Side-chain swaps in a nanobody against a Neptunomonas HlyU family regulator

This site on the HlyU family transcriptional regulator from Neptunomonas poses a mixed chemical problem. A helix displays a leucine and a glutamine near a pair of opposite charges, while the adjoining loop offers nonpolar rings beside exposed backbone. A binder has to cover the greasy parts without leaving the polar groups short of partners.

Target sequence: MSIINILTSLFSTKESREKNYQTEQYKGYVITAQPLSENGQYRINGTVTKDELSHNFIRADQFPSEALCQQETFRKAKLLIDQQGDSLFN

Starting nanobody: QLQLVESGGGLVQAGGSLRLSCTASGSVYSMGWFRQGPGKEREFVAYIYISDGIIYYADSVKGRFTISRDNAKNTLYLQMNSLKSEDTAVYYCAANRGANGYGDYVWGKGTRVTVSS

A model of the two together, with the target as the first chain:
């Protein structure tokens, strides 16, 4: 059971990696929108990367559409980048 | 007890136009249009944040559909031009009362749009 659960986790990770996450470049950063599916709705979750540095952010906002959630995730990430720049990685 | 009342659906030939309306009975933070076509999941069409005027469109409708709002009438519009058979769906108005986005959306009952070839 434990080994099967580990393999199931690996399959879940593979399934997540096979999802076509949408990305956008902004001011030298890469934003990846990774909406969290929760009871038929989607919560804002995203990652801002630059070089080898990474910052994950999540918000309480939920949306009835993955595509709408993606667009809001990009907007909030751009606000974070505009406000903090490289300080996001501290 | 927020209520949303949709109107304007109907039968239209491909290439035609329709305008949908949705009137809200109280204050909302954001509103938008969603649709569910035959055998498909519900998808977002267009969405507006009222205070700052940010507008989103689904890629499938960009350049053909325009969302707008009459604040005095508390009414959201969707102008649909150059309609295609793929636009056939029940169109739902939805609104969120709060900025925090806890997924507390209020939905209208929907209005049917049928695009004939």
């Amino acid at each position: 059971m434990s080994i099967i659960n580990i393999l199931t986790s690996l399959f879940s990770t593979k399934e997540s990696r096979e999802k076509n996450y949408q990305t956008e470049q902004y001011k030298g950063y890469v934003i990846t929108a990774q909406p969290l599916s929760e009871n038929g709705q989607y919560r804002i979750n995203g990652t801002v990367t630059k070089d080898e540095l990474s910052h994950n952010f999540i918000r309480a906002d939920q949306f009835p559409s993955e595509a709408l959630c993606q667009q809001e995730t990009f907007r909030k990430a751009k606000l974070l980048i505009d406000q903090q720049g490289d300080s996001l990685f501290n | 007890q927020l209520q949303l009342v949709e109107s304007g659906g109907g039968l239209v030939q491909a290439g035609g136009s329709l305008r949908l309306s949705c009137t809200a009975s109280g204050s909302v933070y954001s509103m938008g249009w969603f649709r569910q076509g035959p055998g498909k999941e519900r998808e977002f069409v267009a969405y507006i944040y009222i205070s700052d005027g940010i507008i989103y469109y689904a890629d499938s409708v960009k350049g053909r559909f325009t969302i707008s709002r009459d604040n005095a009438k508390n009414t959201l519009y969707l102008q649909m031009n150059s309609l295609k058979s793929e636009d056939t769906a029940v169109y739902y108005c939805a609104a969120n009362r709060g900025a925090n986005g806890y997924g507390d959306y209020v939905w209208g009952k929907g209005t049917r749009v049928t695009v004939s070839s």

All structures and outcomes here come from computation, and none was measured in a lab. Numbering runs sequentially along each chain, not by an antibody scheme. Swaps are always in the nanobody, and each variant is compared with the template, the best design so far.

At the start, the nanobody's F44, Y47, Y49, I54, Y56 and Y57, in and around CDR2, meet the target helix. Its CDR3 lies along target A60 to P64 and reaches Q41 on a target strand, while its framework residues F34 and W107 rest on target P64.

The variant pairing Y47W with G101K scores far below the starting template. Y47 had covered target L68, and G101 had formed a backbone-to-backbone hydrogen bond with target Q62. Both replacements add bulk that may not fit, but the variant cannot be placed reliably on the target.

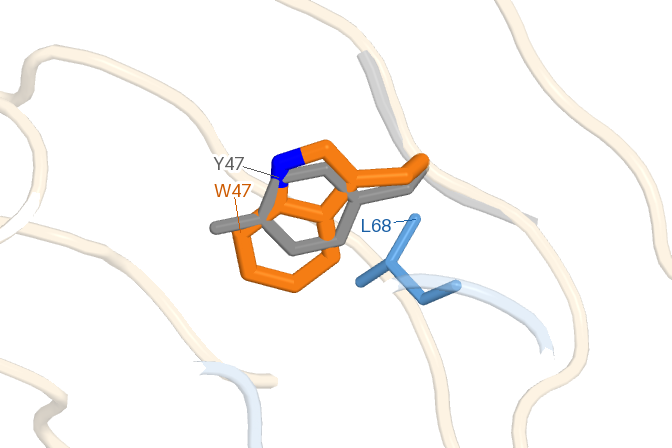
Y47W laid onto the template's pose beside target L68, with the old side chain gray, the new one orange and the target blue. Throughout, dashed lines are the polar contacts of just the one model drawn; the discussion ignores those that don't recur across predictions.

G101N with Y105L also lands far below the template, with no dependable binding geometry. Y105 had lain against target F63 and P64 and hydrogen-bonded to the Q62 backbone. Leucine has neither ring nor hydroxyl, though losing the glycine could matter as much.

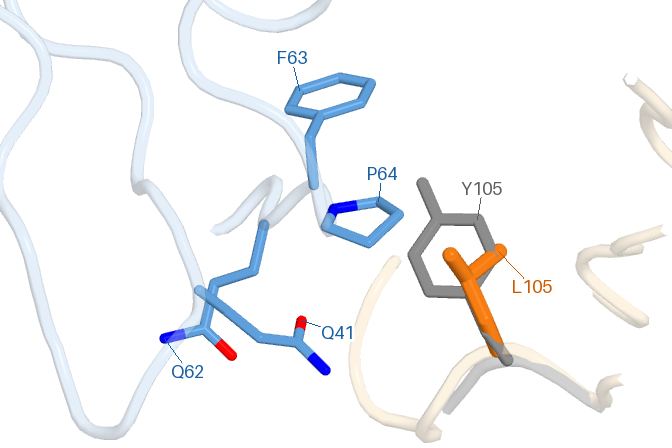
Y105L overlaid on the template's pose, with target Q41, Q62, F63 and P64.

Y49K with Y105H scores above the template. Where Y49 leaned on target E72, lysine forms a salt bridge, despite sitting near the target's positive R75 and K76. H105 stays on target P64 and trades the Q62 bond for side-chain and backbone hydrogen bonds to target Q41. Elsewhere, nanobody Y47 reaches target F63, and the G103 backbone bonds to target Q62. Either swap could account for the gain, and both are carried forward.

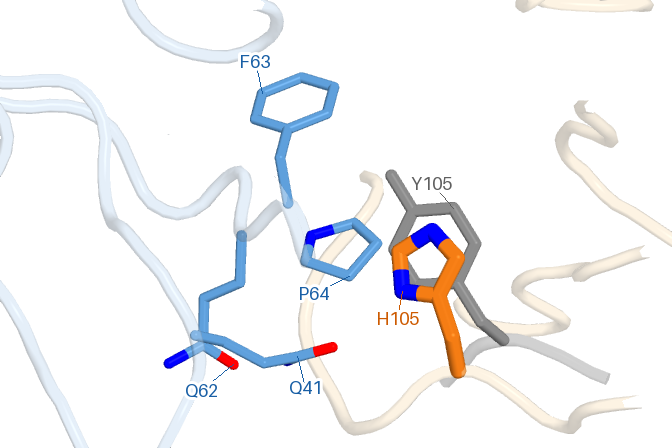
Y105H among target Q41, Q62, F63 and P64.

Combining G101L and D104F puts the score far below this new template. Nanobody D104 only grazed target Q41, whereas G101 held the backbone bond to target Q62. Two large nonpolar groups may distort CDR3, but there is no trustworthy pose to show it.

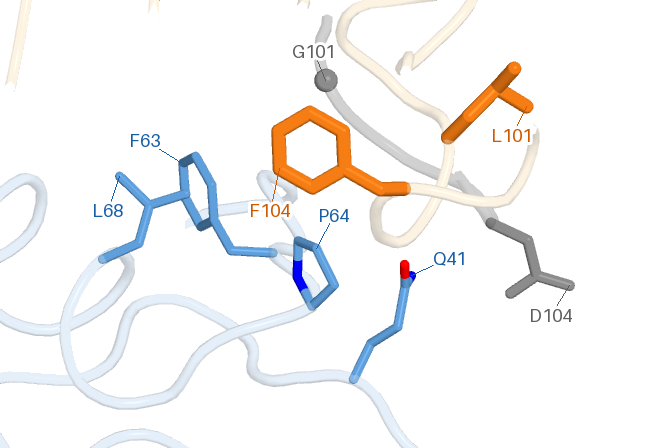
G101L and D104F on the template's pose, near target Q41, F63, P64 and L68.

With Y47A and I54Q, the design falls far below the template and its placement becomes uncertain. Alanine removes the ring that covered target F63 and L68, and glutamine puts a polar group where isoleucine lay against target R75. Lost nonpolar contact is a plausible cause.

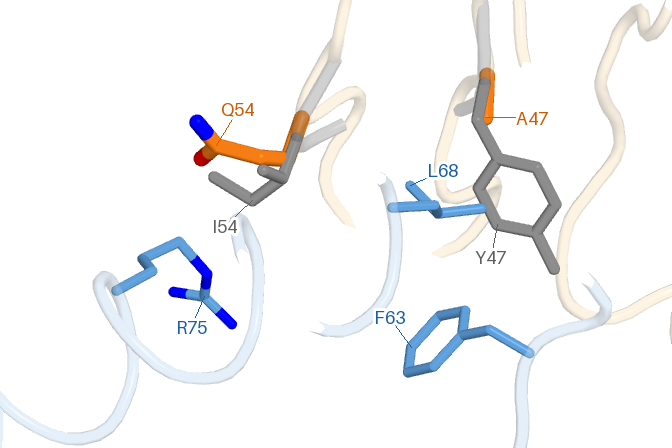
Y47A and I54Q on the template's pose, with target F63, L68 and R75.

N96T plus D104A scores far below the template. These CDR3 residues had only brushed target Q62 and Q41, respectively, so their contacts do not explain why no reliable complex emerges. They may help shape the loop.

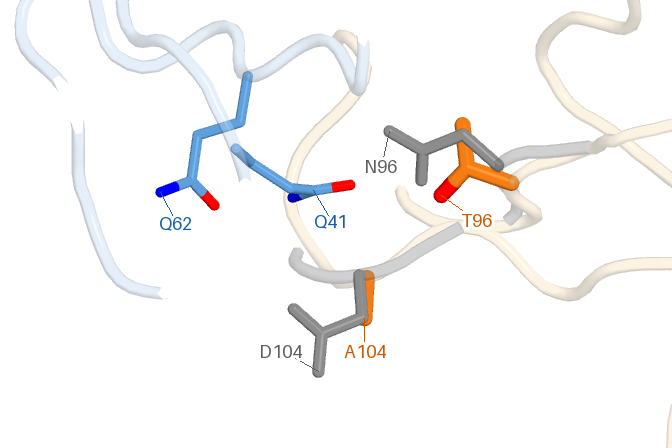
D104A and N96T overlaid on the template's pose, beside target Q41 and Q62.

A variant carrying Y29N and G101K comes in below the template. Position 29, in CDR1, has no lasting target contact before or after. K101 gives up the backbone bond to target Q62 and merely skims D61. Nanobody G103 and H105 each lose a backbone bond too, and F44 leaves target S65, suggesting a disturbance that spreads beyond the swapped residue.

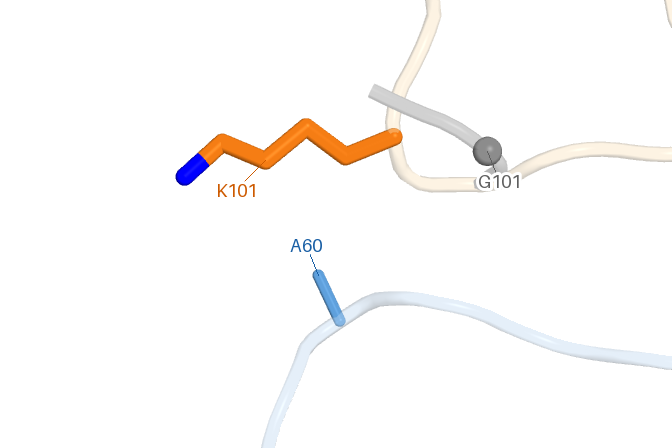
G101K beside target A60.

A99E together with N100P scores below the template. N100 had faintly contacted target D61, and neither new residue holds the target. Although nanobody D104 gains a hydrogen bond to target Q41, the G101 and H105 backbone bonds disappear, as does the bond from Y56 to target R75. Proline's restricted backbone may bend CDR3 unfavorably, but its effect is not isolated.

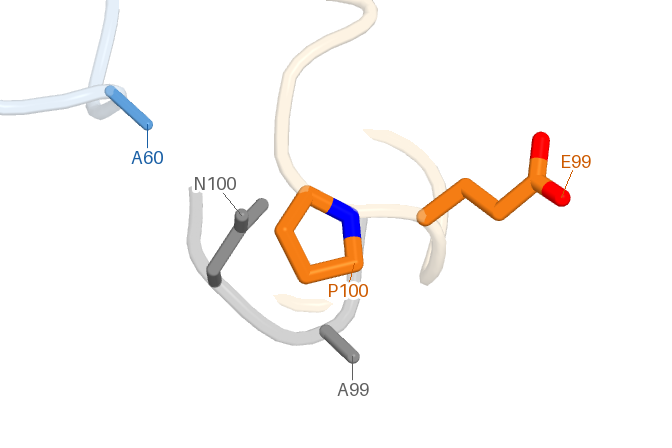
N100P and A99E near target A60.

Y56W and H105V drop the score far below the template, leaving no credible pose. Y56 had fitted against target L68, Q71 and E72 while hydrogen-bonding to E72 and R75. Tryptophan is larger and lacks the hydroxyl, and valine cannot reproduce histidine's side-chain bond to target Q41.

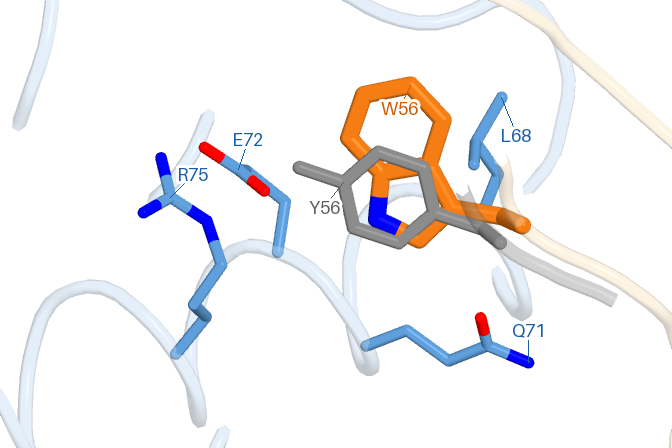
Y56W with target L68, Q71, E72 and R75.

For Y56F with G103N, the result is again far below the template. Phenylalanine keeps the ring but cannot hydrogen-bond to target E72 and R75. Asparagine may crowd the spot where the G103 backbone bonded to target Q41 and Q62. The pose is unresolved, and either swap could be responsible.

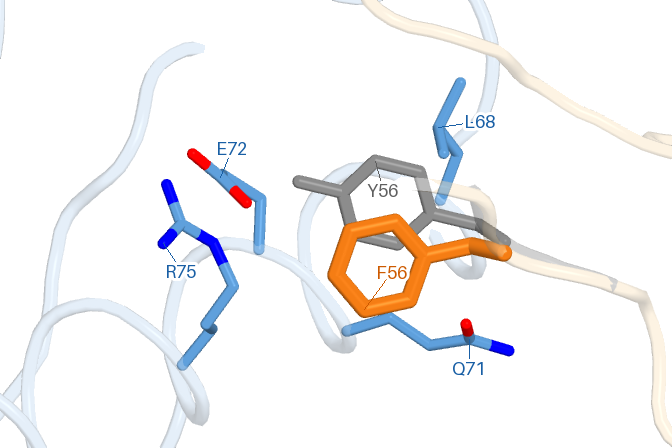
Y56F on the template's pose, facing target L68, Q71, E72 and R75.

Y47F paired with D104F scores far below the template and cannot be positioned with confidence. Phenylalanine could in principle still cover target F63 and L68, and D104 had hardly met target Q41, so the old contacts offer little explanation.

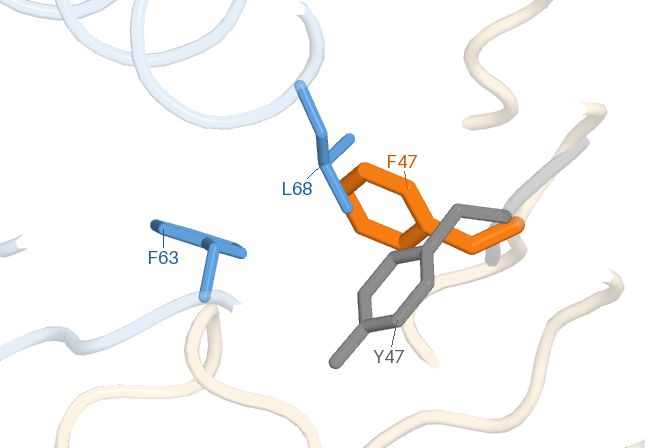
Y47F laid onto the template's pose by target F63 and L68.

Swapping in Y56K and G101L leaves the design far below the template, without a settled pose. The ring on the target helix gives way to a flexible positive chain near target R75, while CDR3 loses the glycine that paired with target Q62. Both halves of the interface may suffer.

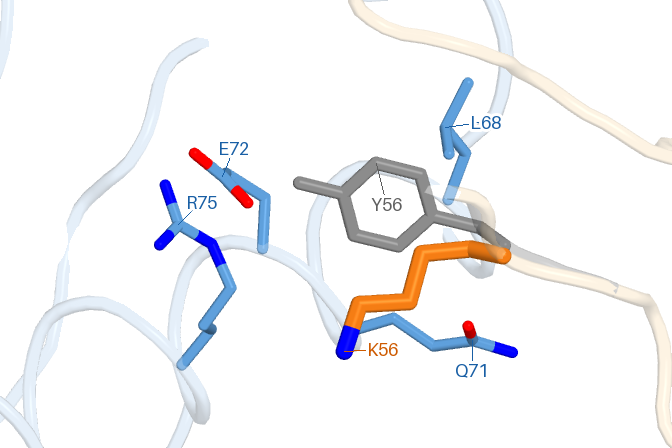
Y56K on the template's pose, with target L68, Q71, E72 and R75.

N96Y with D104T scores below the template. Y96 loses asparagine's marginal contact with target Q62, and T104 stays at the fringe of target Q41. Nanobody G101, G103 and H105 each lose a backbone bond, which fits an indirect role for position 96 or 104 in arranging CDR3.

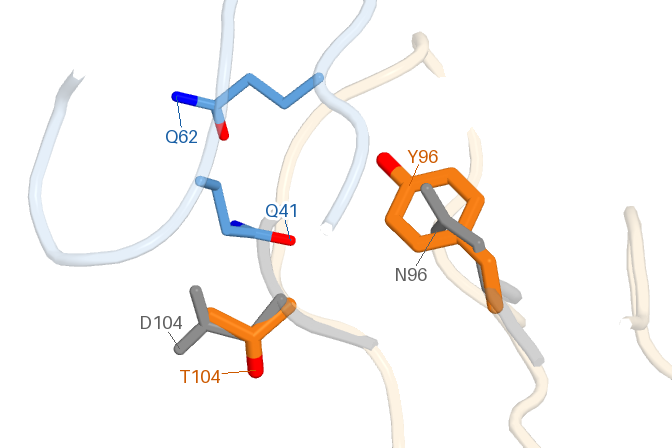
D104T and N96Y near target Q41 and Q62.

The pair Y47I and G101L ends up far below the template, and its contacts cannot be read reliably. Isoleucine may cover target F63 and L68 less well than a flat ring, and leucine may obstruct the close backbone approach to target Q62.

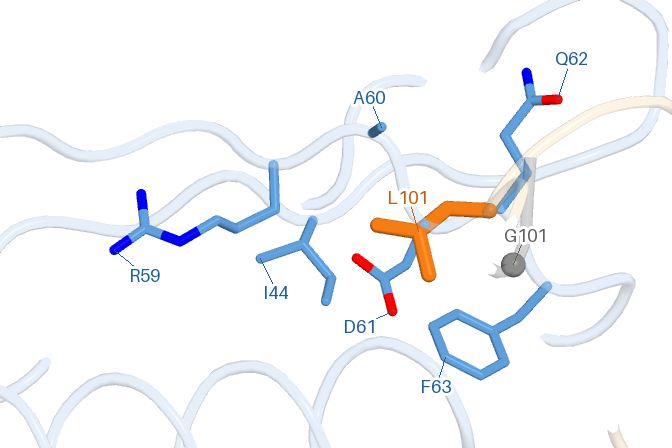
G101L on the template's pose, with target I44 and R59 through F63.

Y102M and G103T bring the score below the template. Y102 had rested on target Q62, which methionine scarcely reaches. T103 keeps the backbone bond to target Q41 but loses the one to Q62. The nanobody also loses its G101 and H105 backbone bonds and the Y56 bond to target R75, suggesting a looser overall fit.

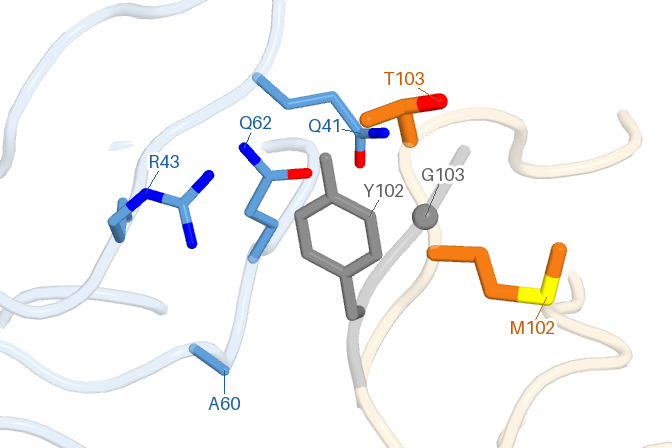
Y102M and G103T with target Q41, R43, A60 and Q62.

With K49L and I54V, the variant scores above the template. L49 gives up the salt bridge to target E72 and only lightly meets F63, E72 and R75, while the smaller V54 still lies against target R75. Nanobody D52 now forms a salt bridge with that arginine, though it also nears the like-charged target E72. Removing lysine may relieve repulsion and favor this pairing, but the swaps are not tested separately. Both enter the template.

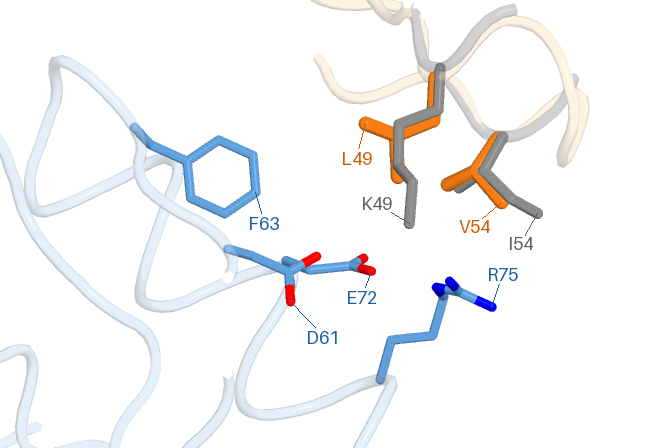
K49L and I54V among target D61, F63, E72 and R75.

V54W combined with Y56S scores far below the updated template. Tryptophan extends valine's contact with target R75 across L68, Q71 and E72, while serine makes just a hydrogen bond to target Q71. A neighboring ring apparently cannot replace the tyrosine and its bonds to the charged pair.

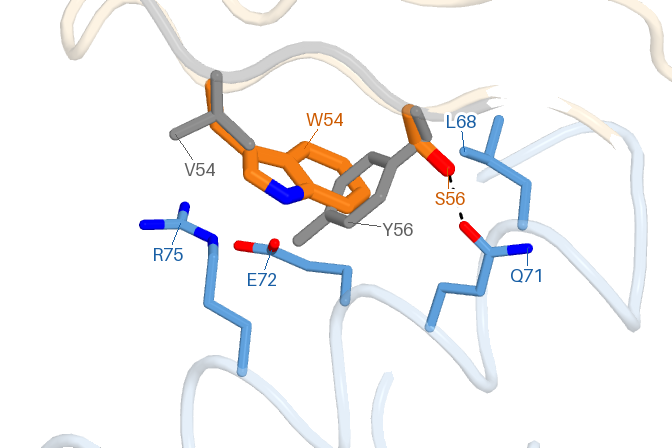
Y56S and V54W against target L68, Q71, E72 and R75.

N100T with H105Y lifts the score above the template. T100 drops asparagine's faint contacts with target A60 and D61. The restored Y105 exchanges histidine's bonds to target Q41 for one to the Q62 backbone and spreads over Q41, Q62, F63 and P64. That broader coverage may outweigh the loss of contacts from nanobody Y47 to target F63 and from Y102 and G103 to target Q62, although T100 could also contribute. Both swaps are kept.

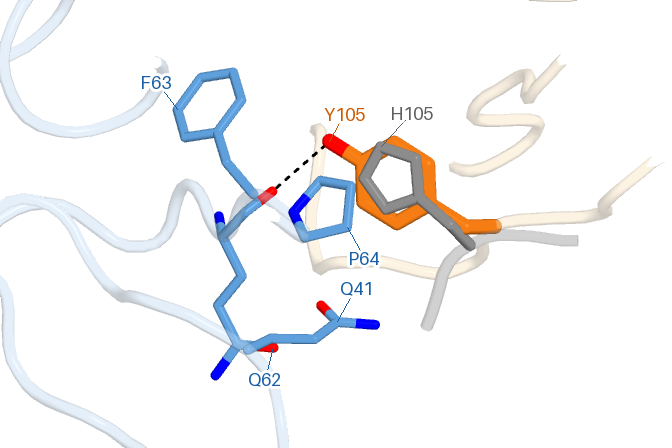
H105Y with target Q41, Q62, F63 and P64.

D52N plus Y56M scores far below that template. Neutral N52 loses the salt bridge to target R75. Methionine still covers target L68, Q71 and E72 but makes neither of tyrosine's hydrogen bonds. In CDR3, the G103 backbone switches from target Q41 to Q62, and Y105 no longer presses on Q62. Covering the helix without pairing its charges appears insufficient.

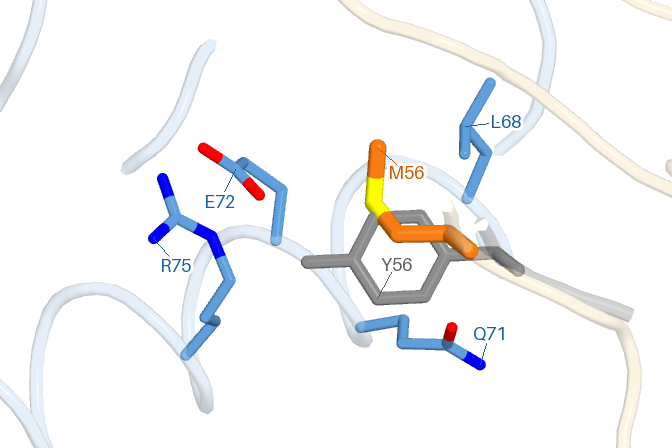
Y56M beside target L68, Q71, E72 and R75.

The best design overall is the template produced by N100T and H105Y. It differs from the start by Y49L, I54V and N100T and scores far above it, with a predicted interface of moderate confidence.

Final nanobody: QLQLVESGGGLVQAGGSLRLSCTASGSVYSMGWFRQGPGKEREFVAYILISDGVIYYADSVKGRFTISRDNAKNTLYLQMNSLKSEDTAVYYCAANRGATGYGDYVWGKGTRVTVSS

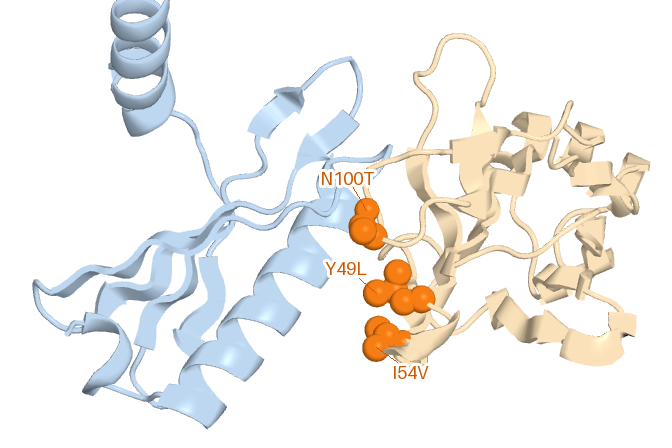
The whole final complex, with the target pale blue, the nanobody pale orange and side chains that differ from the start as orange spheres.

On the target helix, the predictions favor tyrosine at nanobody position 56, covering target L68 and Q71 while bonding to E72 and R75. Around it they favor an aspartate at 52 to pair with target R75, modest aliphatic side chains at 49 and 54, and the rings of F44 and Y47 over target L68. The Y57 backbone adds a bond to target Q71.

Along the target loop and strand, the favored nanobody keeps glycines at 101 and 103 for backbone bonds to target Q62 and Q41, sets Y102 on target A60, and surrounds target P64 with F34, Y105 and W107. Histidine also serves at 105. The predictions argue against replacing Y47 or Y56, adding side chains to those glycines, putting an aliphatic residue at 105, or altering N96 and D104 merely because they make little contact. Since every swap came paired with another, these preferences are inferences from combinations.